The target is a hemerythrin-like domain-containing protein from Rhodospirillales.

Target sequence: MIEINFPPLDSDHRFLMAMLDELARAAREGADANLLEDQSLEVTASLESHFAKEERMLEECLDAKRGQHMARHAELLDSMSAMNGAVLSALGPVGAYERVMSFANELALEVAAFDLEAAPGILALQKS

Starting nanobody, numbered sequentially along the chain: QVQLVESGGGLVQAGGSLRLSCAASGYTGSIIVTGWFRQAPGKEREGVAAMYSKTGSKLYADSVKGRFTISRDKGKNTVYLQMDSLKPEDTATYYCAASVRAPGGRSLRQWGQGTQVTVSS

The two are predicted to dock like this:
Amino acid sequence: MIEINFPPLDSDHRFLMAMLDELARAAREGADANLLEDQSLEVTASLESHFAKEERMLEECLDAKRGQHMARHAELLDSMSAMNGAVLSALGPVGAYERVMSFANELALEVAAFDLEAAPGILALQKS
Amino acid sequence: QVQLVESGGGLVQAGGSLRLSCAASGYTGSIIVTGWFRQAPGKEREGVAAMYSKTGSKLYADSVKGRFTISRDKGKNTVYLQMDSLKPEDTATYYCAASVRAPGGRSLRQWGQGTQVTVSS
Repeated sequence: MIEINFPPLDSDHRFLMAMLDELARAAREGADANLLEDQSLEVTASLESHFAKEERMLEECLDAKRGQHMARHAELLDSMSAMNGAVLSALGPVGAYERVMSFANELALEVAAFDLEAAPGILALQKS
Repeated sequence: QVQLVESGGGLVQAGGSLRLSCAASGYTGSIIVTGWFRQAPGKEREGVAAMYSKTGSKLYADSVKGRFTISRDKGKNTVYLQMDSLKPEDTATYYCAASVRAPGGRSLRQWGQGTQVTVSS
């Protein structure tokens, strides 16, 4: 993972990935739909909070690609919300695991893009 | 709906230990996750550790892995954060938080009042 030496964002990213790993593990182990729903709700809420932080920072630094990042955030939130307990349960253990890991990979790509594109401007603004 | 009360903060020398407690009361059956966040002056609040209510599965920030341990009592209404090998960079206000189920397929985060941890060099 690319780190931008901005602990609150780096910590958020690591917590989100750990929550997705736990959701994938629970799905692979055949957890019931209610447990999967609870974990999916926690990921969704945490992702919403995290993206709100990032979007505030993008606006403050007037990042040239902020619209692109916001659009990707909305797509990721829609995808995450669709992975509710009923959907994951219906996919079966292997299908649910793969769906969660595919989402985790898409999130990691946006994290990397944010780190490369936006983080330098955010860090420069905060130092001034 | 759910009330959280932290305790156990204080001043400690680097390398020392502290144990934080978070007592939950009210409608605790709705809790999905209980965890700890911290916020140093001038910084954003960040996650430290969390525990899923049903499974007991634990999550940690990389900066505290191997040094901090989250646990709970048998009644599952008190969650602890054992902080060992403390460093000056661990200095922050520590908040207990719980995510609780809400109507409409949502969750809401409830926060405690915060407890100060200060690690001197």

All structures and binding effects described here come from computation, not from measurement.

Round 1. Is S99->Y, in the binder's CDR3, positive, negative or null for affinity?

Prediction: Most likely strongly negative. S99 hydrogen-bonds to target E42, and with tyrosine there the binder has no reliable modelled pose. The large ring may not fit the space the serine occupies. The starting sequence remains the working design.

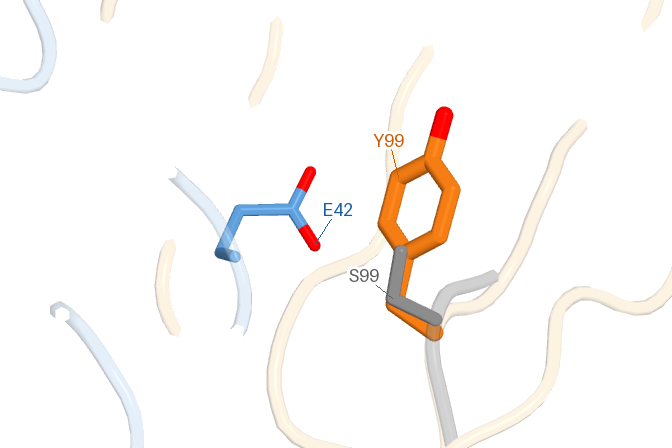
S99->Y laid onto the earlier pose near target E42, with the old side chain gray, the new one orange and target residues blue. In every panel, a dashed line is a polar contact in that particular model; the discussion ignores those that don't recur across predictions.

Round 2. Before A50->F in CDR2 goes on the order sheet, does it hurt binding?

Prediction: No, it is expected to help. Alanine only grazes target F15, whereas phenylalanine packs against it, plausibly filling a hydrophobic gap. Binder K54 also gains contact with target L35, although binder G47 loses its backbone hydrogen bond to target S11. The working design now carries F50.

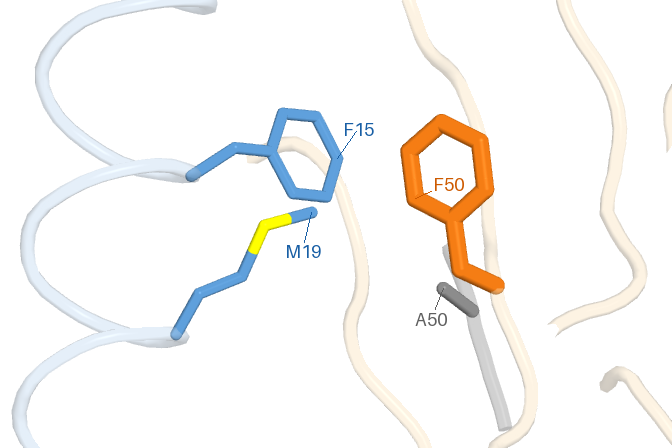
A50->F beside target F15 and M19.

Round 3. Can I32->H, in CDR1, be regarded as beneficial for engaging the target?

Prediction: No, it looks inconsequential. Isoleucine lies against target D38 and L41, while histidine rests on L35 and hydrogen-bonds to D38. Binder K54 meanwhile loses its salt bridge to D38, so gains and losses may cancel. I32 stays.

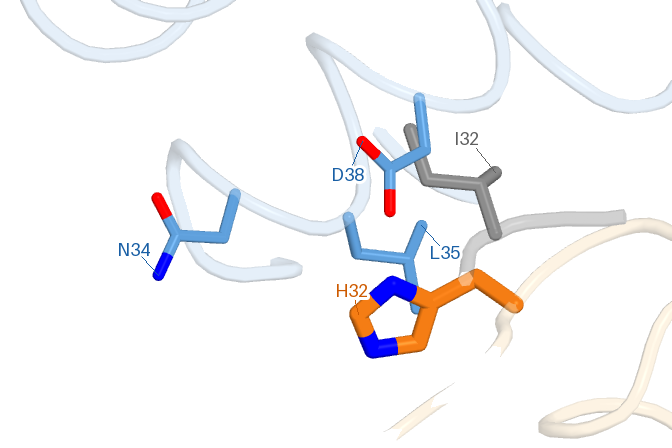
I32->H near target N34, L35 and D38, with the old binder laid onto the new pose.

Round 4. How does Y52->F, in CDR2, alter recognition of the target?

Prediction: Modelled recognition worsens. Tyrosine contacts target E22 and Q39, and phenylalanine keeps Q39 but exchanges E22 for E42. The hydroxyl probably suits these polar surroundings, although no specific hydrogen bond accounts for the loss. Y52 stays.

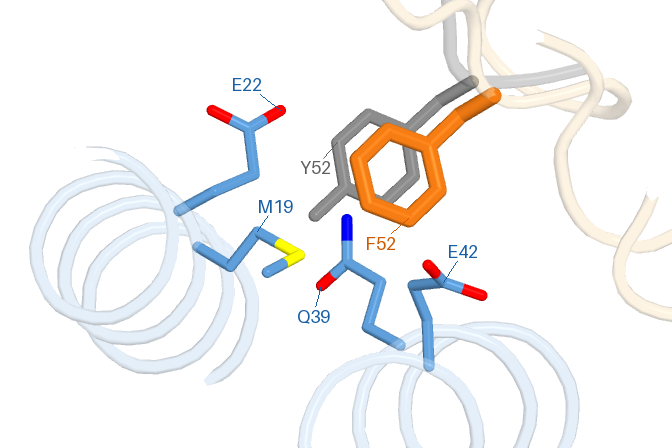
Y52->F among target M19, E22, Q39 and E42.

Round 5. Would L59->A in CDR2, together with R101->H in CDR3, tighten or loosen the grip on the target?

Prediction: They are expected to loosen it greatly. L59 covers target F15, A18 and M19, and R101 forms a salt bridge with target D38. The variant has no dependable pose. Alanine offers little hydrophobic surface and histidine is shorter than arginine and mostly uncharged, so either could be responsible. Neither is kept.

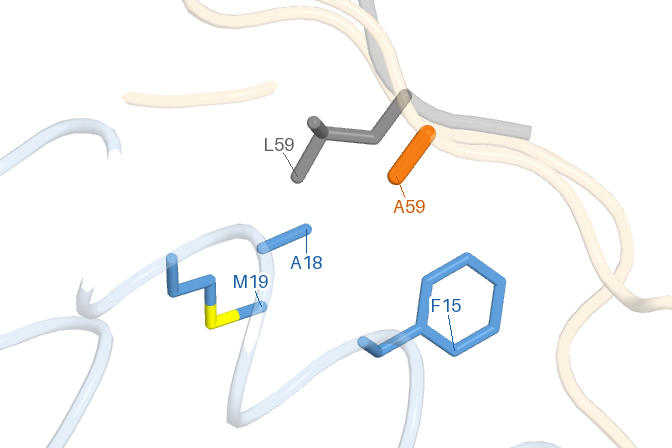
L59->A beside target F15, A18 and M19.

Round 6. Would Y52->N, in CDR2, disrupt binding?

Prediction: Yes, computed binding is badly disrupted. Where tyrosine leans on target E22 and Q39, asparagine merely brushes L35 and Q39. The binder shifts, and its I32 and V33 lose their hold on target D38, L41 and E42. Polarity alone seems unable to replace the ring, and Y52 stays.

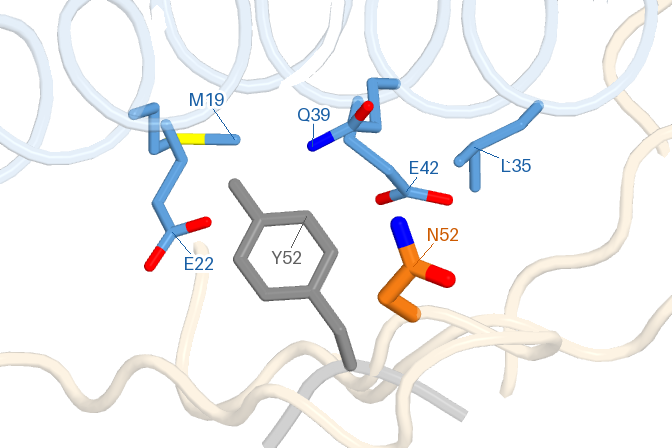
Y52->N among target M19, E22, L35, Q39 and E42.

Round 7. Is Y52->F in CDR2, combined with R106->I in CDR3, positive, negative or null for affinity?

Prediction: Most likely strongly negative. Y52 sits against target E22 and Q39, and R106 just reaches target L41. With both replaced, no convincing pose emerges. Y52->F alone carries a smaller predicted penalty, which suggests that R106->I adds to it. Both are dropped.

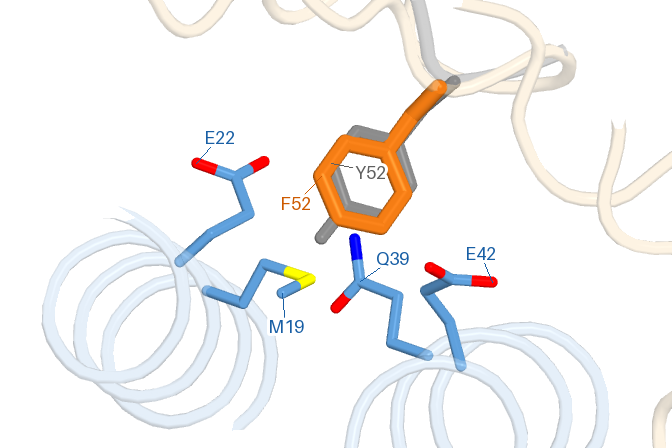
Y52->F with target M19, E22, Q39 and E42.

Round 8. Before T55->N in CDR2 and G105->K in CDR3 are ordered together, do they hurt binding?

Prediction: Yes, binding is expected to suffer. T55 rests on target L35, and G105 lightly touches target E37 and L41. Neither replacement makes a lasting contact, so the lysine gains no salt bridge from the nearby acid. The pose moves, pulling binder I32 and V33 off their partners. The two effects cannot be separated, and neither substitution is kept.

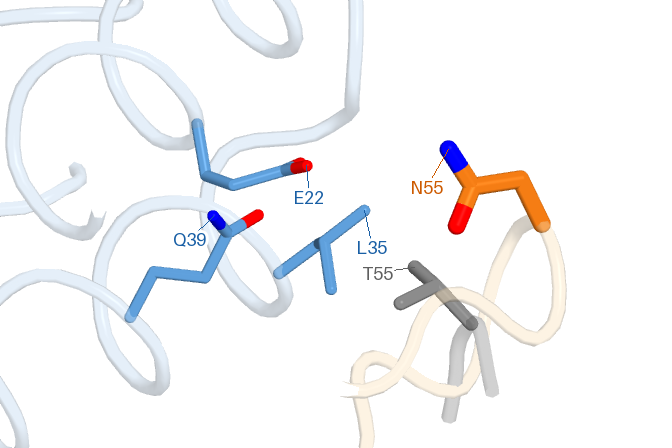
T55->N near target E22, L35 and Q39.

Round 9. Can R106->I alone, in CDR3, be regarded as beneficial?

Prediction: No, it is modelled as detrimental. Both side chains only skim target L41, so the contacts do not explain the result. Arginine's charge may favor this acidic stretch of the target from a distance. R106 stays.

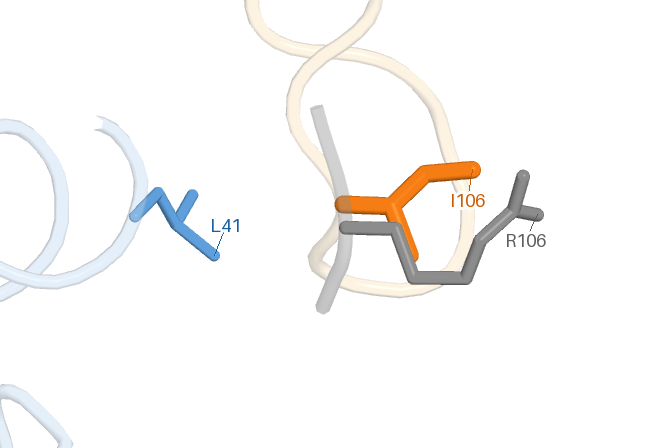
R106->I beside target L41.

Round 10. How do T55->S and L59->V, both in CDR2, alter recognition?

Prediction: Modelled recognition improves. Serine keeps threonine's contact with target L35. Valine keeps leucine's contacts with target F15, A18 and M19 and adds E22. Binder F50 now reaches target M19 and binder E46 hydrogen-bonds to target S11, while binder D62 loses its salt bridge to target R14. Smaller side chains may let the surfaces settle closer, but neither can be credited alone. Both join the working design.

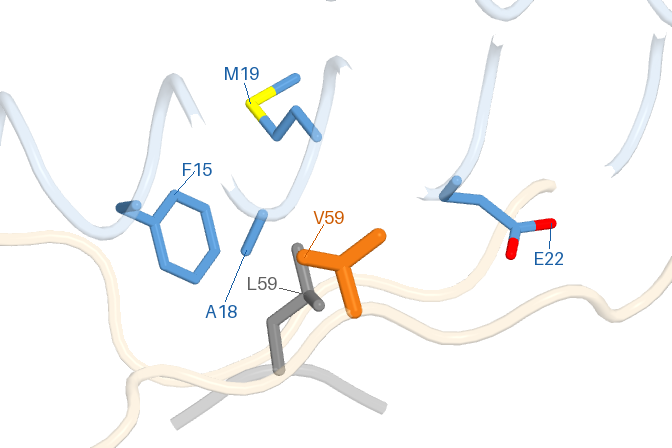
L59->V against target F15, A18, M19 and E22.

Round 11. Would R109->M, in CDR3, tighten or loosen the grip?

Prediction: It is expected to loosen it sharply. R109 forms a salt bridge with target E42, and the methionine variant finds no trustworthy pose. Methionine is long and flexible but uncharged, which points to the charge pairing as an anchor. R109 stays.

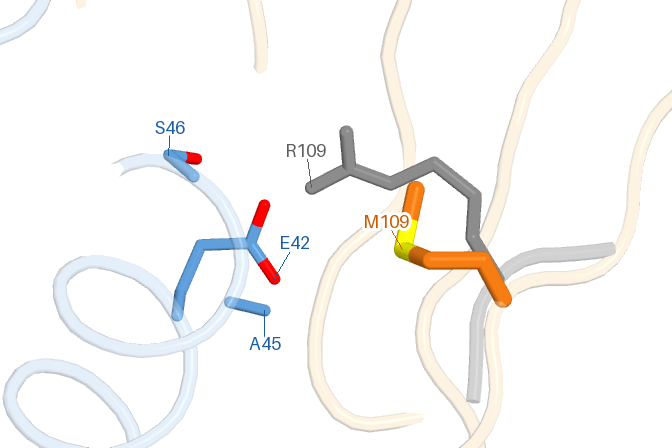
R109->M laid onto the earlier pose near target E42, A45 and S46.

Round 12. Would G29->S in CDR1, together with F50->A in CDR2, disrupt binding?

Prediction: No, computed binding looks undisturbed. Position 29 makes no stable target contact either way. F50 packs against target F15, M19 and E42, while alanine retains only a faint touch on F15. The contacts do not explain why this costs so little. The ring may matter less alongside S55 and V59, or S29 may compensate indirectly. The working design keeps G29 and F50.

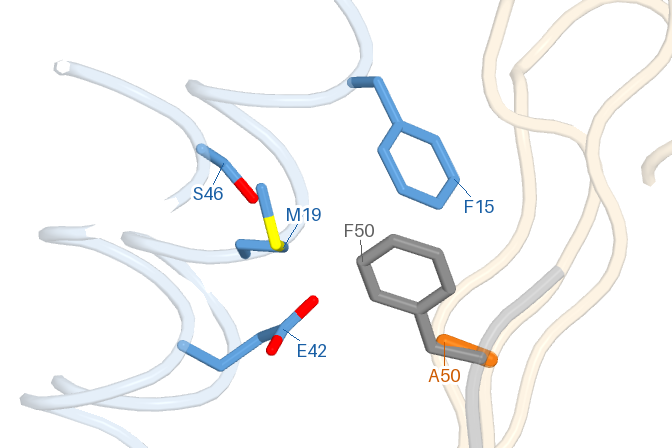
F50->A near target F15, M19, E42 and S46.

Round 13. Is F50->R in CDR2, combined with R106->Y in CDR3, positive, negative or null for affinity?

Prediction: Most likely strongly negative. Arginine keeps phenylalanine's contacts with target F15, M19 and E42 and adds a salt bridge to E42. Y106, like R106, hardly meets target L41, and binder E46 loses its packing on target S11. Burying a charge beside hydrophobic residues could outweigh the new bridge, but the loss of R106 may also contribute. Both are dropped.

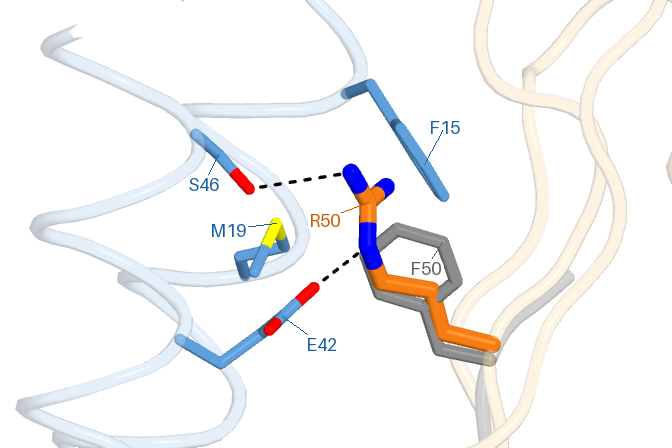
F50->R among target F15, M19, E42 and S46.

Round 14. Before Y52->S in CDR2 goes on the order sheet, does it hurt binding?

Prediction: Yes, binding is expected to suffer heavily. In the working design, tyrosine spans target D38, Q39 and E42. Serine gives these up for a hydrogen bond to target E22, and the binder slides, losing the backbone hydrogen bond from its R45 to target K53. With the phenylalanine and asparagine results, this suggests that both ring and hydroxyl matter. Y52 stays.

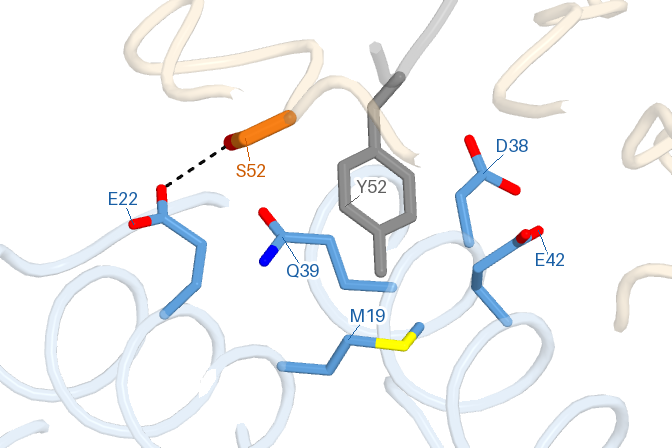
Y52->S among target M19, E22, D38, Q39 and E42.

Round 15. Can S99->L, in CDR3, be regarded as beneficial?

Prediction: Yes, it is modelled as beneficial. Serine's hydrogen bond to target E42 gives way to leucine packing against target L41, E42 and A45. That bond is therefore dispensable, and tyrosine's result in round 1 more likely reflects its size or shape. A medium aliphatic side chain seems to fit this patch of helix. L99 enters the working design.

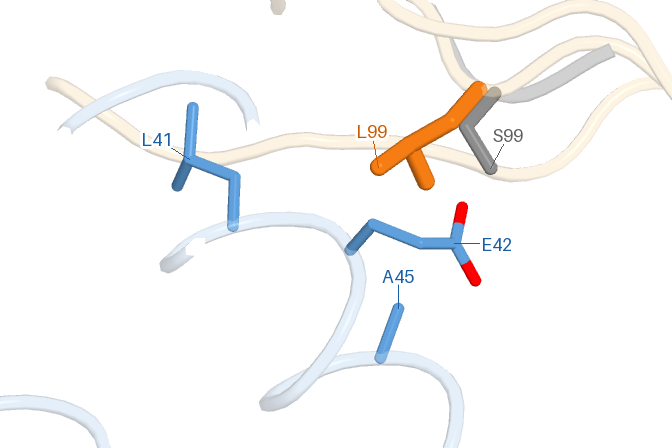
S99->L against target L41, E42 and A45.

Round 16. How does S55->W, in CDR2, alter recognition?

Prediction: Modelled recognition becomes much worse. Serine sits against target L35, and tryptophan leaves the binder without a credible pose. Serine and threonine both fit here, so the bulky ring probably runs out of room. S55 stays.

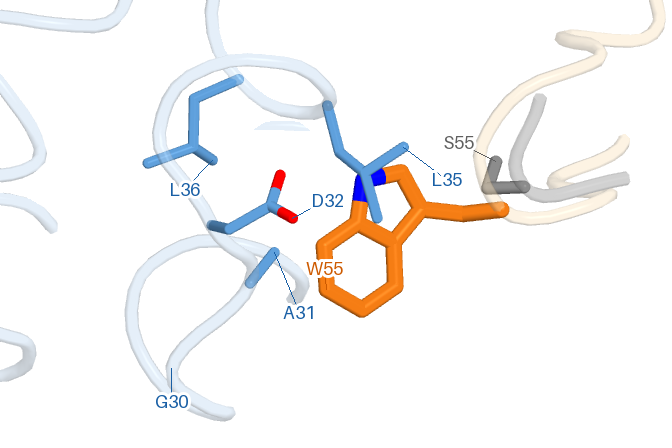
S55->W laid onto the earlier pose near target G30, A31, D32, L35 and L36.

Round 17. Would S57->T, in CDR2, tighten or loosen the grip?

Prediction: Probably neither. Serine hydrogen-bonds to target E22, whereas threonine packs against it. The added methyl group may make up for the lost bond. The working design keeps S57.

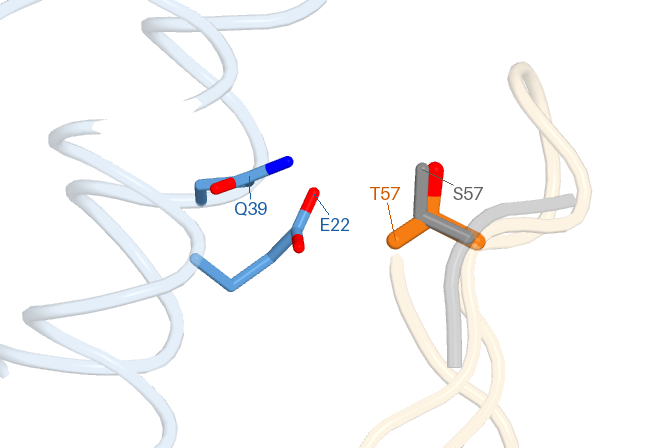
S57->T near target E22 and Q39.

Round 18. Would F50->K, in CDR2, disrupt binding?

Prediction: Yes, computed binding is weakened. Lysine forms salt bridges with target E22 and E42 but abandons phenylalanine's packing on target F15 and M19. The pose shifts, and binder E44 trades its salt bridge with target R56 for one with R14. Since alanine is tolerated here in round 12, the charge drawing the binder out of place is a likelier cause than the missing ring. F50 stays.

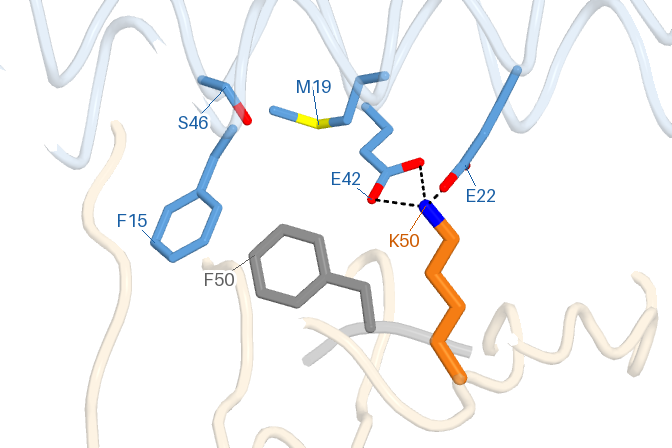
F50->K among target F15, M19, E22, E42 and S46.

The best design overall is the one from round 15, carrying A50->F, T55->S, L59->V and S99->L. It is predicted to bind far better than the starting nanobody, and its interface is modelled with confidence.

Final sequence: QVQLVESGGGLVQAGGSLRLSCAASGYTGSIIVTGWFRQAPGKEREGVAFMYSKSGSKVYADSVKGRFTISRDKGKNTVYLQMDSLKPEDTATYYCAALVRAPGGRSLRQWGQGTQVTVSS

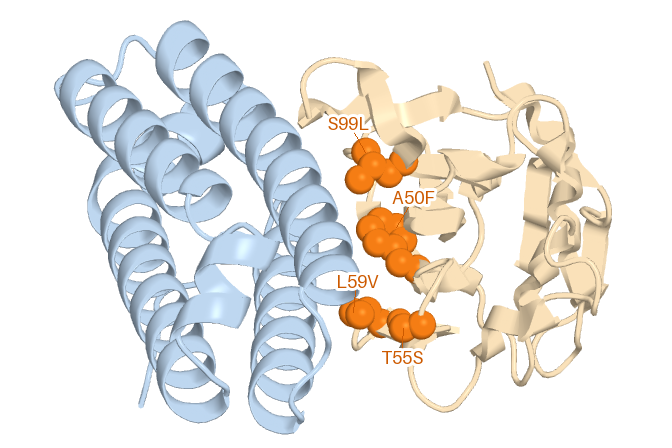
The whole final complex, with the target pale blue, the binder pale orange and side chains that differ from the start as orange spheres.

On this largely helical target surface, the predictions favor hydrophobic side chains of suitable size alongside well-placed positive charges. Binder V59 and F50 cover the target's F15 and M19 patch, though the benefit of F50 seems to depend on context. Binder L99 fits against target L41 and A45, with I32 also on L41. Binder position 52 prefers tyrosine across target D38, Q39 and E42, while positions 55 and 57 suit serine or threonine beside target L35 and E22.

The target's acids pair with basic binder residues: E42 with R109, and D38 with K54 and R101. Of these, only R109 is tested alone. R106 is also worth keeping despite its slight contact. In the binder's framework, E44, R45 and E46 hold target R56, K53 and S11, but no round varies them.

The predictions argue against tyrosine at binder position 99, tryptophan at 55, a positive charge at 50, removing the ring or hydroxyl of Y52, and giving up the arginines at 106 and 109.